Researcher: The starting design is a 94-residue minibinder against a DUF960 domain-containing protein from Oscillospiraceae. How does it sit?

Target: MFHDPQYMTTKFINKIPYLIQLLLFQMIDSLKIKSDVDYLQIFILSVETHDGKTFQKIVHSQEQPPKSKTYLIPYPSPVTAKVYTIDDKDHYTFLLAEEY

Starting binder: DEELSFFDKEENEKLYEGFQELKDLIEKKPGLGEEKAQAIAVLIFIALEELGEAGFSEEEVLELLIDSFEKRKSIEGGKDLVDFLKEFKKEIFN

The predicted pose of the binder on its target:
């Protein structure tokens, strides 16, 4: 699952900063060597502040089987968004959850 | 089954210090700027965490990261990222 080509919607590209896009691409790439991967991958992006420093929080999850991994990344310009990555067998796509 | 794979409260200071040293090293490269240097440091740091737990060496992690993003040279910033990672690996391990 999640084999090239990779597509991205215009709304995803415009909403998600380029660093965050690259992180999501890397997290999907890590799935290519794992078992029990769902066709729908979910990324919940939020902002946290600790001791005056800002962080990008990313919760990467799937529903079947349920798995979740949380990243707390020091970053000066974090965003709030919900992203889906969907495998369609001959391609996969990054999009905002609102587009689904 | 939530997992804090990158930072927990007790390890945040150690990881943050390592991240800052890496970021400072990358910022020494002319023409990058602070935001791009931070981006590269985050990518390397996450890859080191994910693949280091699987037993890959630091050099092997950089090689895998370079290979992964060579497929993405056409994405904005992708060529610059690949070029930087190749030079950075050469500086650190040669």
């Amino acid at each position: 699952m999640f084999h090239d080509p990779q597509y991205m919607t215009t709304k995803f590209i415009n909403k998600i900063p380029y660093l965050i896009q690259l992180l999501l691409f890397q997290m999907i790439d890590s799935l290519k060597i794992k078992s029990d991967v769902d066709y729908l991958q979910i990324f919940i992006l939020s902002v946290e502040t600790h001791d005056g420093k800002t962080f990008q929080k990313i919760v990467h999850s799937q529903e079947q089987p349920p798995k979740s991994k949380t990243y707390l990344i020091p970053y000066p310009s974090p965003v709030t968004a919900k992203v889906y990555t969907i495998d369609d067998k001959d391609h996969y796509t990054f999009l905002l959850a609102e587009e689904y | 089954d939530e997992e804090l794979s990158f930072f927990d409260k007790e390890e945040n200071e150690k990881l943050y210090e390592g991240f800052q040293e890496l970021k400072d090293l990358i910022e020494k490269k002319p023409g990058l700027g602070e935001e791009k240097a931070q981006a590269i440091a985050v990518l390397i740091f996450i890859a080191l965490e994910e693949l280091g737990e699987a037993g890959f060496s630091e050099e092997e992690v950089l090689e895998l990261l370079i290979d992964s993003f060579e497929k993405r040279k056409s994405i904005e910033g992708g060529k610059d990222l690949v070029d930087f990672l190749k030079e950075f690996k050469k500086e650190i391990f040669n």

Modeller: It has no reliable placement on the target. All structures and binding effects here are computed predictions, not measurements.

Researcher: What does the binder mutation Arg72 to His, in helix 3, do?

Modeller: It is predicted to diminish binding. Neither version docks convincingly, so contacts cannot explain why.

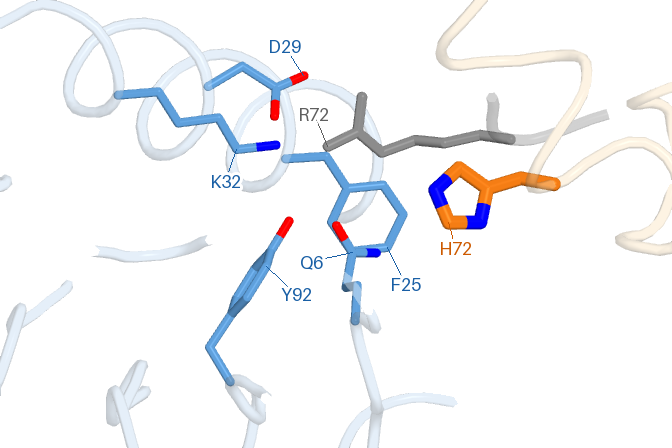
Arg72 to His near target Phe25 and Asp29, with the old side chain gray, the new orange and target residues blue. Dashes in these pictures mark polar contacts in a single prediction; the text goes by what most predictions agree on, which may be fewer bonds.

Researcher: And Glu35 to Ala, in helix 2?

Modeller: Predicted affinity is about the same. The placement stays uncertain, and the starting design remains the template for further mutations.

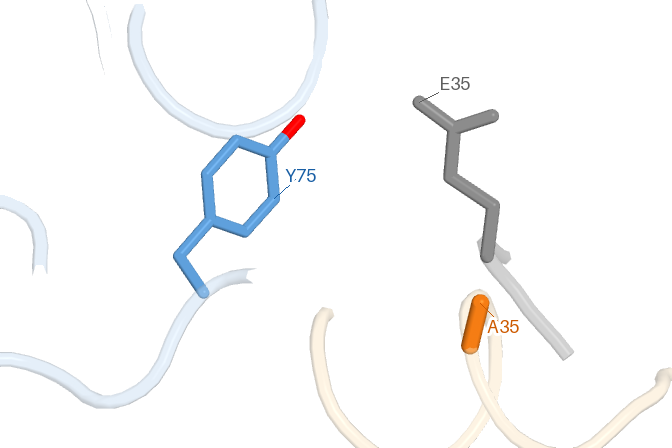
Glu35 to Ala, with target Tyr75.

Researcher: What about Glu50 to Tyr, in the same helix?

Modeller: That is a predicted loss, again with no dependable pose to interpret.

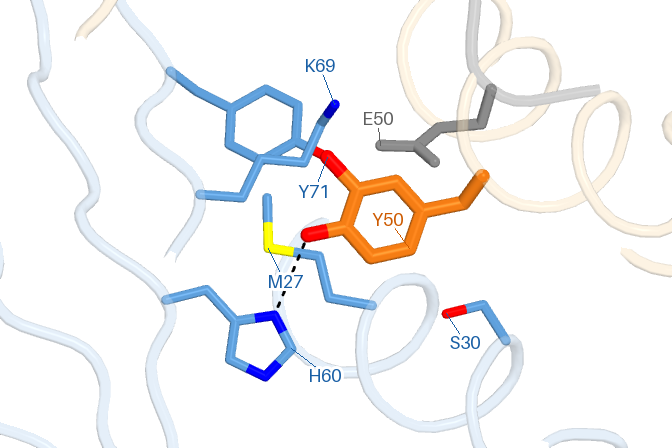
Glu50 to Tyr, with target Met27, Lys69 and Tyr71.

Researcher: And Ala39 to Glu, also in helix 2?

Modeller: It is predicted to boost binding, and this design becomes the template. The binder now has a defined pose, with Glu39 against target Leu19. Its side-chain carbons may offer the leucine more surface than alanine can, though that hardly explains the whole change.

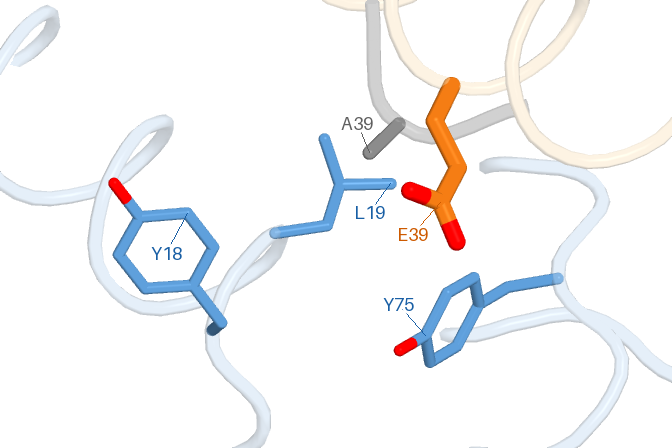
Ala39 to Glu, with target Tyr18, Leu19 and Tyr75.

Researcher: How does Leu4 to Tyr, in the opening loop, fare?

Modeller: Predicted affinity is lower. Backbone hydrogen bonds to target Thr70 and Leu72 persist and the ring meets target Tyr71, but binder Ile46 leaves target Ile73. Accommodating the ring may disturb neighbouring packing.

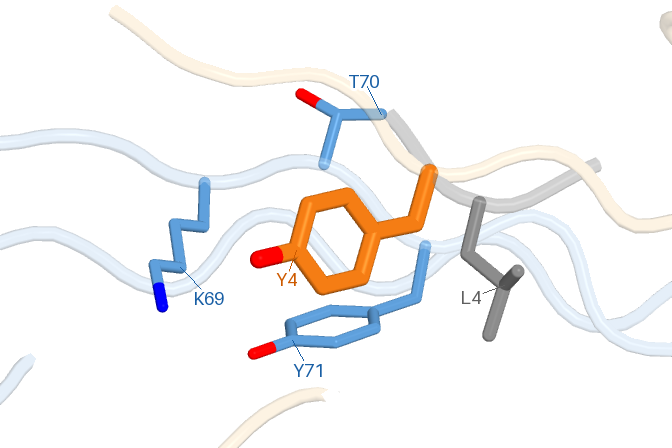
Leu4 to Tyr, with target Lys69, Thr70 and Tyr71.

Researcher: Suppose Glu2 to Arg in that loop accompanies Leu43 to Gln and Glu53 to Asp in helix 2?

Modeller: The combination is predicted to be damaging, and the pose becomes uncertain. In the template, both glutamates form salt bridges with target Lys69, while Leu43 rests on target Leu22 and Leu23. Reversing a charge, shortening an acid or placing an amide among leucines could each be responsible.

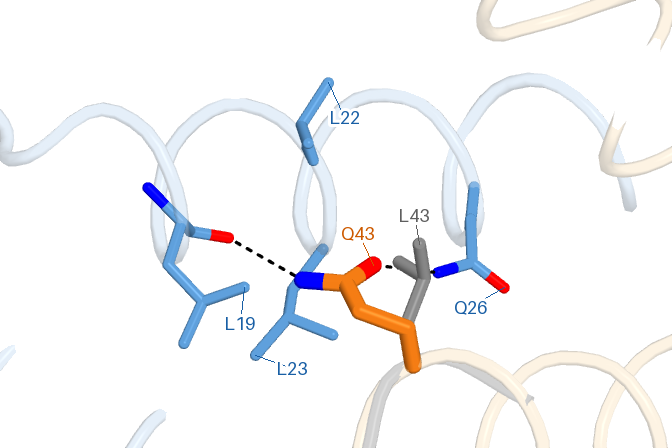
Leu43 to Gln, with target Leu19, Leu22, Leu23 and Gln26.

Researcher: What happens with Glu76 to Leu, in helix 3?

Modeller: A predicted gain, which is carried forward. The hydrogen bond from its backbone to target Tyr18 remains, and leucine adds packing against target Met8, Leu22 and Phe25. This hydrophobic patch probably suits a nonpolar side chain better than a carboxylate, which is costly to remove from water.

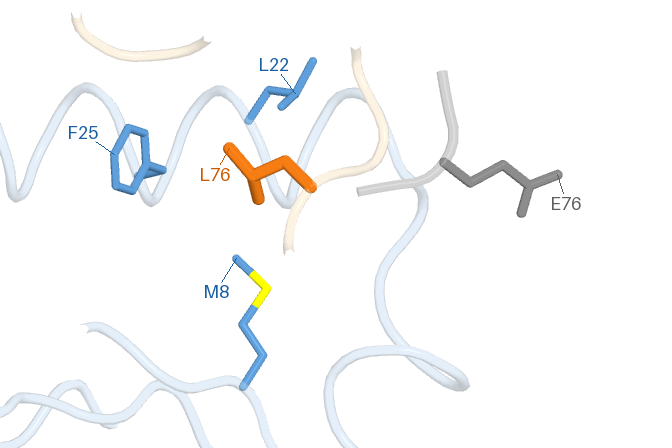
Glu76 to Leu, with target Met8, Leu22 and Phe25 and the old binder overlaid on the new pose.

Researcher: And Glu2 to Gln, with Leu51 to Tyr in helix 2 and Leu65 to Met in helix 3?

Modeller: Predicted affinity is higher, so all three enter the template. Tyr51 lies against target Ser30 and Ile33, where leucine only grazes Ile33. Gln2 keeps the backbone hydrogen bonds but gives up the salt bridge to target Lys69, and Met65 has less contact with target Gln26. The broad tyrosine ring may supply the benefit, but no mutation is isolated.

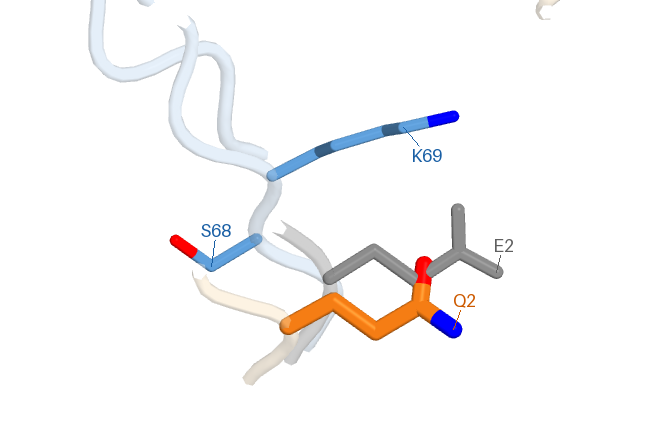
Glu2 to Gln, with target Ser68 and Lys69.

Researcher: What about Asp1 to Leu and Phe56 to Ile in loops, with Tyr51 to Ser and Glu53 to Ile in helix 2?

Modeller: That is a large predicted loss. The smaller residues at 51 and 56 let go of target Ile33, and Ile53 cannot replace the salt bridges to target Lys34 and Lys69. Position 1 makes little contact either way. Losing packing and charge pairing together plausibly loosens this side of the interface.

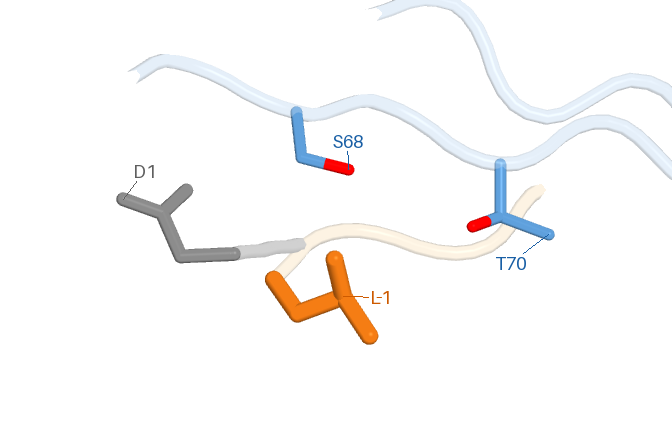
Asp1 to Leu, with target Ser68 and Thr70.

Researcher: And Phe7 to Tyr in the opening loop, Phe19 to Tyr in helix 1, and Glu39 to Lys?

Modeller: They are predicted to diminish binding sharply. Residue 7 moves from target Leu72, Ile73 and Pro74 to His50, Asp51 and Phe55, and Tyr19 only brushes target Pro74. Lys39 still meets target Leu19. The added hydroxyls may fit poorly on nonpolar surface, although the charge reversal could also matter.

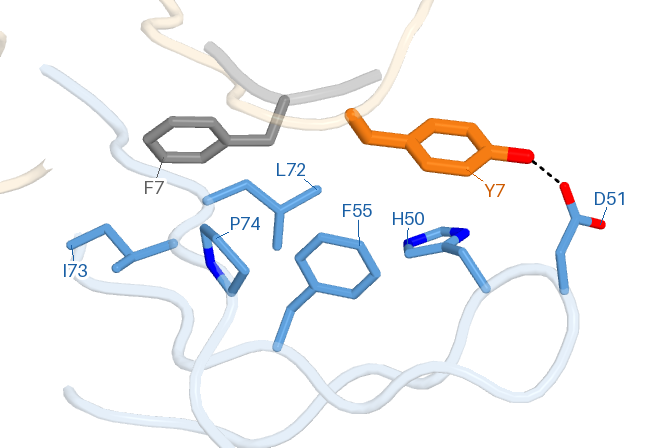
Phe7 to Tyr, with target Asp51, Phe55, Leu72 and Pro74.

Researcher: How about Asn12 to Pro and Leu15 to Ile in helix 1, with Val42 to Ile and Glu50 to Ile in helix 2?

Modeller: The set is predicted to be advantageous and joins the template. Positions 12 and 15, previously without lasting contacts, both reach target Leu72, and Pro12 also meets target His50 and Phe55. Ile42 gains target Leu19 while leaving Pro74. Ile50 trades salt bridges with target Lys34 and Lys69 for packing against Met27 and Tyr71. Wider hydrophobic coverage is a likely reason, though the credit cannot be divided.

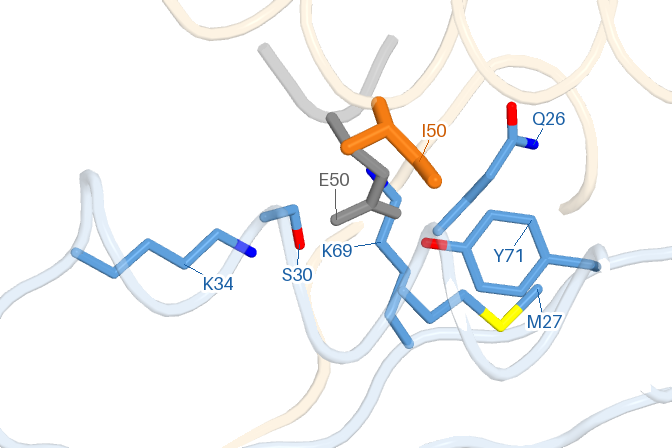
Glu50 to Ile, with target Met27, Lys34, Lys69 and Tyr71.

Researcher: What follows from Gln38 to Ser and Leu43 to Phe in helix 2, plus Leu76 to Val?

Modeller: Lower predicted affinity. Val76 loses the packing against target Tyr18 and Leu22, perhaps because it is too short. Phe43 retains the target leucines but drops the backbone hydrogen bond to target Gln26, while Ser38 gives up only glancing contacts.

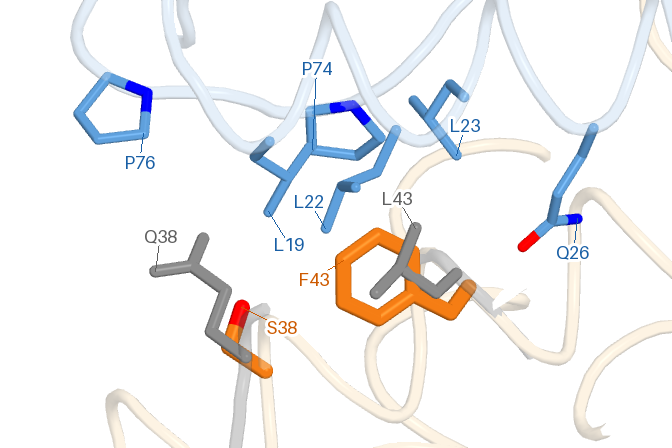
Leu43 to Phe and Gln38 to Ser, with target Leu22, Gln26 and Pro74.

Researcher: And Gln2 to Asn, Glu21 to Lys in helix 1, Ile50 to Asp, and Phe69 to Val in helix 3?

Modeller: Together they are predicted to be damaging. Asp50 gains a salt bridge to target Lys69 and a hydrogen bond to Tyr71, but leaves Met27. Val69 loses the ring's contacts with target Leu22 and Gln26. Neither Asn2 nor Lys21 holds the target. The new polar bonds seemingly do not repay the lost packing.

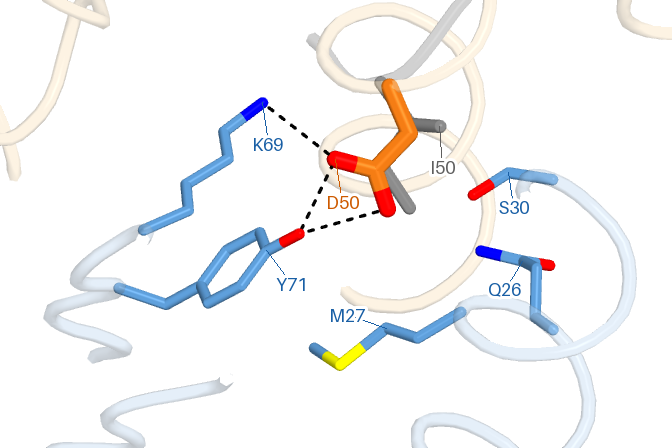
Ile50 to Asp, with target Met27, Lys69 and Tyr71.

Researcher: What does Ala54 to Leu do in helix 2?

Modeller: It is predicted to be tolerated, with little change, so the template stays. Leucine lies against target Ile33 and Lys34, where alanine scarcely reaches Ile33. Extra contact alone does not ensure a predicted gain.

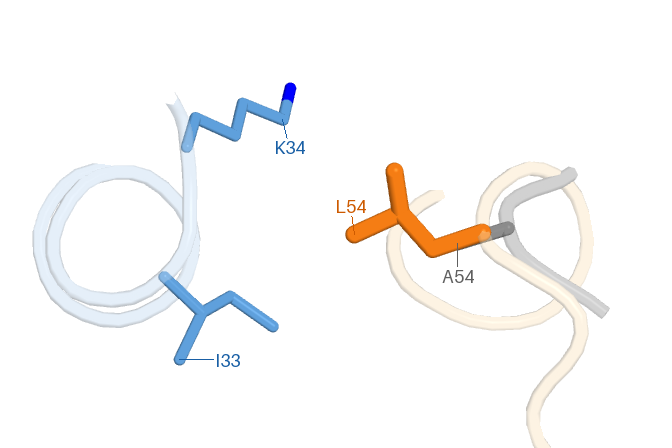
Ala54 to Leu, with target Ile33 and Lys34.

Researcher: And Leu81 to Lys, in helix 4?

Modeller: Predicted affinity falls. Lysine makes more contact with target Leu22, but binder Leu43 and Phe69 both lose their links to target Gln26. A charge beside this hydrophobic patch may unsettle its neighbours.

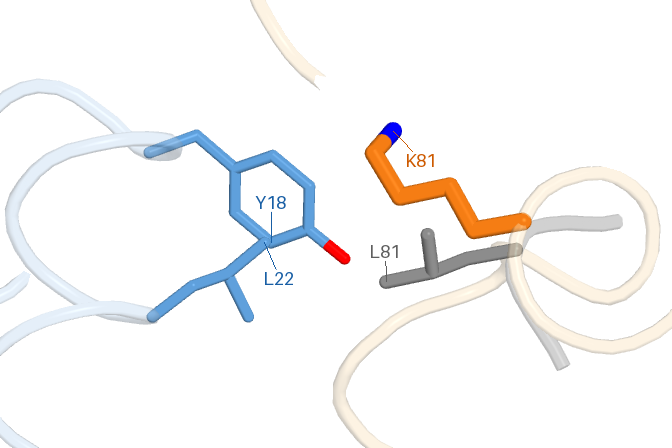
Leu81 to Lys, with target Tyr18 and Leu22.

Researcher: What about Glu13 to Pro in helix 1, Ala47 to Leu in helix 2, and Met65 to Trp and Arg72 to Lys in helix 3?

Modeller: The predicted loss is large, and no clear docking remains. In the template, Arg72 hydrogen-bonds to target Gln6 and Tyr92, lies on Phe25 and pairs with Asp29, a network lysine would struggle to reproduce. Proline could also disrupt helix 1, and bulk at 47 and 65 could crowd target Gln26.

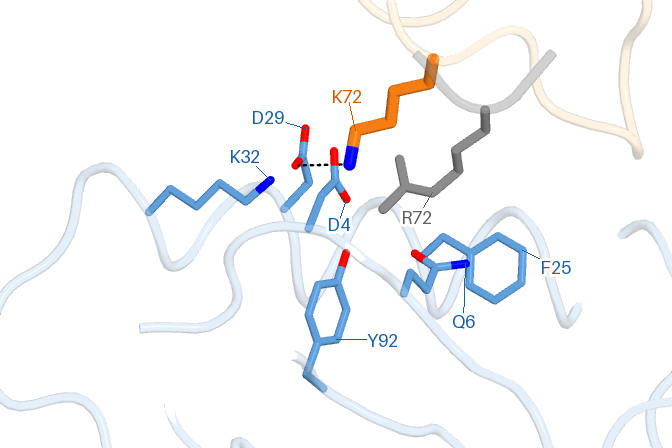
Arg72 to Lys, with target Gln6, Phe25, Asp29 and Tyr92.

Researcher: And Phe7 to Met and Ala54 to Leu, with Gly78 to Ala in helix 4?

Modeller: Predicted binding is essentially unchanged, and none is kept. Met7 covers target Tyr71 and Leu72 as phenylalanine does, suggesting another nonpolar side chain can serve. Leu54 again meets target Ile33 and Lys34, and Ala78 just skims target Tyr18.

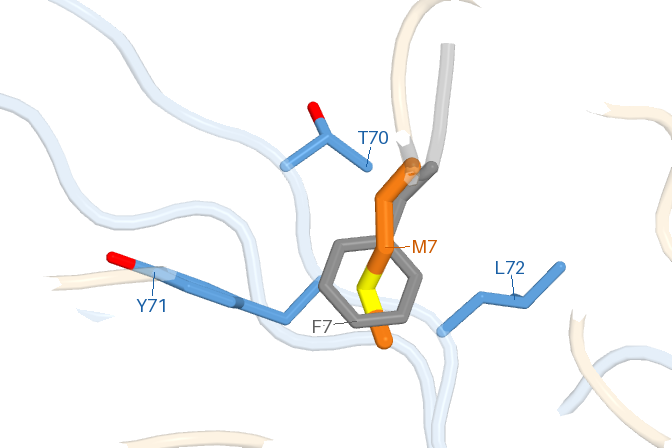
Phe7 to Met, with target Thr70, Tyr71 and Leu72.

Researcher: Which design is best overall?

Modeller: The template carrying Gln2, Pro12, Ile15, Glu39, Ile42, Ile50, Tyr51, Met65 and Leu76. Its predicted affinity is far higher than the starting design's, and its interface is confidently modelled.

Final binder: DQELSFFDKEEPEKIYEGFQELKDLIEKKPGLGEEKAQEIAILIFIALEIYGEAGFSEEEVLELMIDSFEKRKSILGGKDLVDFLKEFKKEIFN

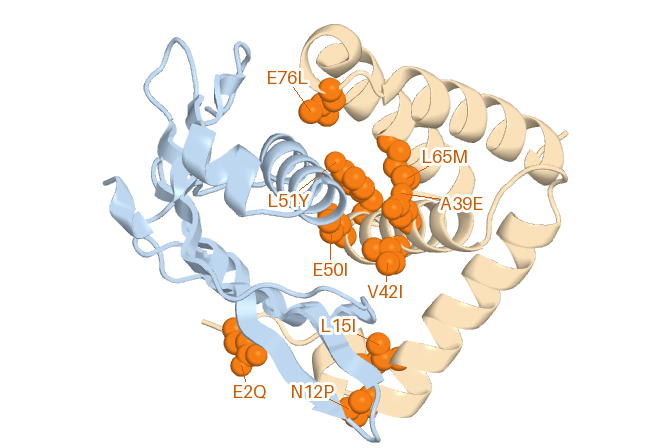
The final complex, with the target pale blue, the binder pale orange and mutated side chains as orange spheres.

Researcher: What does this target want from a binder?

Modeller: The predictions favor broad nonpolar coverage. Binder Ile42, Leu43, Ile46, Ile50, Phe69 and Leu76 cover the target's helical face around Leu19, Leu22, Leu23 and Met27, with binder Glu39 preferred over alanine alongside. Binder Phe7, Pro12, Ile15, Tyr16 and Phe19 cover the target strand from Tyr71 to Pro74, and rings at binder positions 51 and 56 meet target Ile33.

Polar contacts complete the modelled interface: the opening loop's backbone pairs with target Ser68, binder Glu53 with target Lys69, and binder Arg72 with target Gln6, Asp29 and Tyr92.

The predictions disfavor tyrosine at binder position 4 and lysine at 81. They also argue against replacing Arg72, shrinking residues 51, 56, 69 or 76, or adding polarity at 7, 19, 43 or 50, though most of that evidence comes from combined mutations.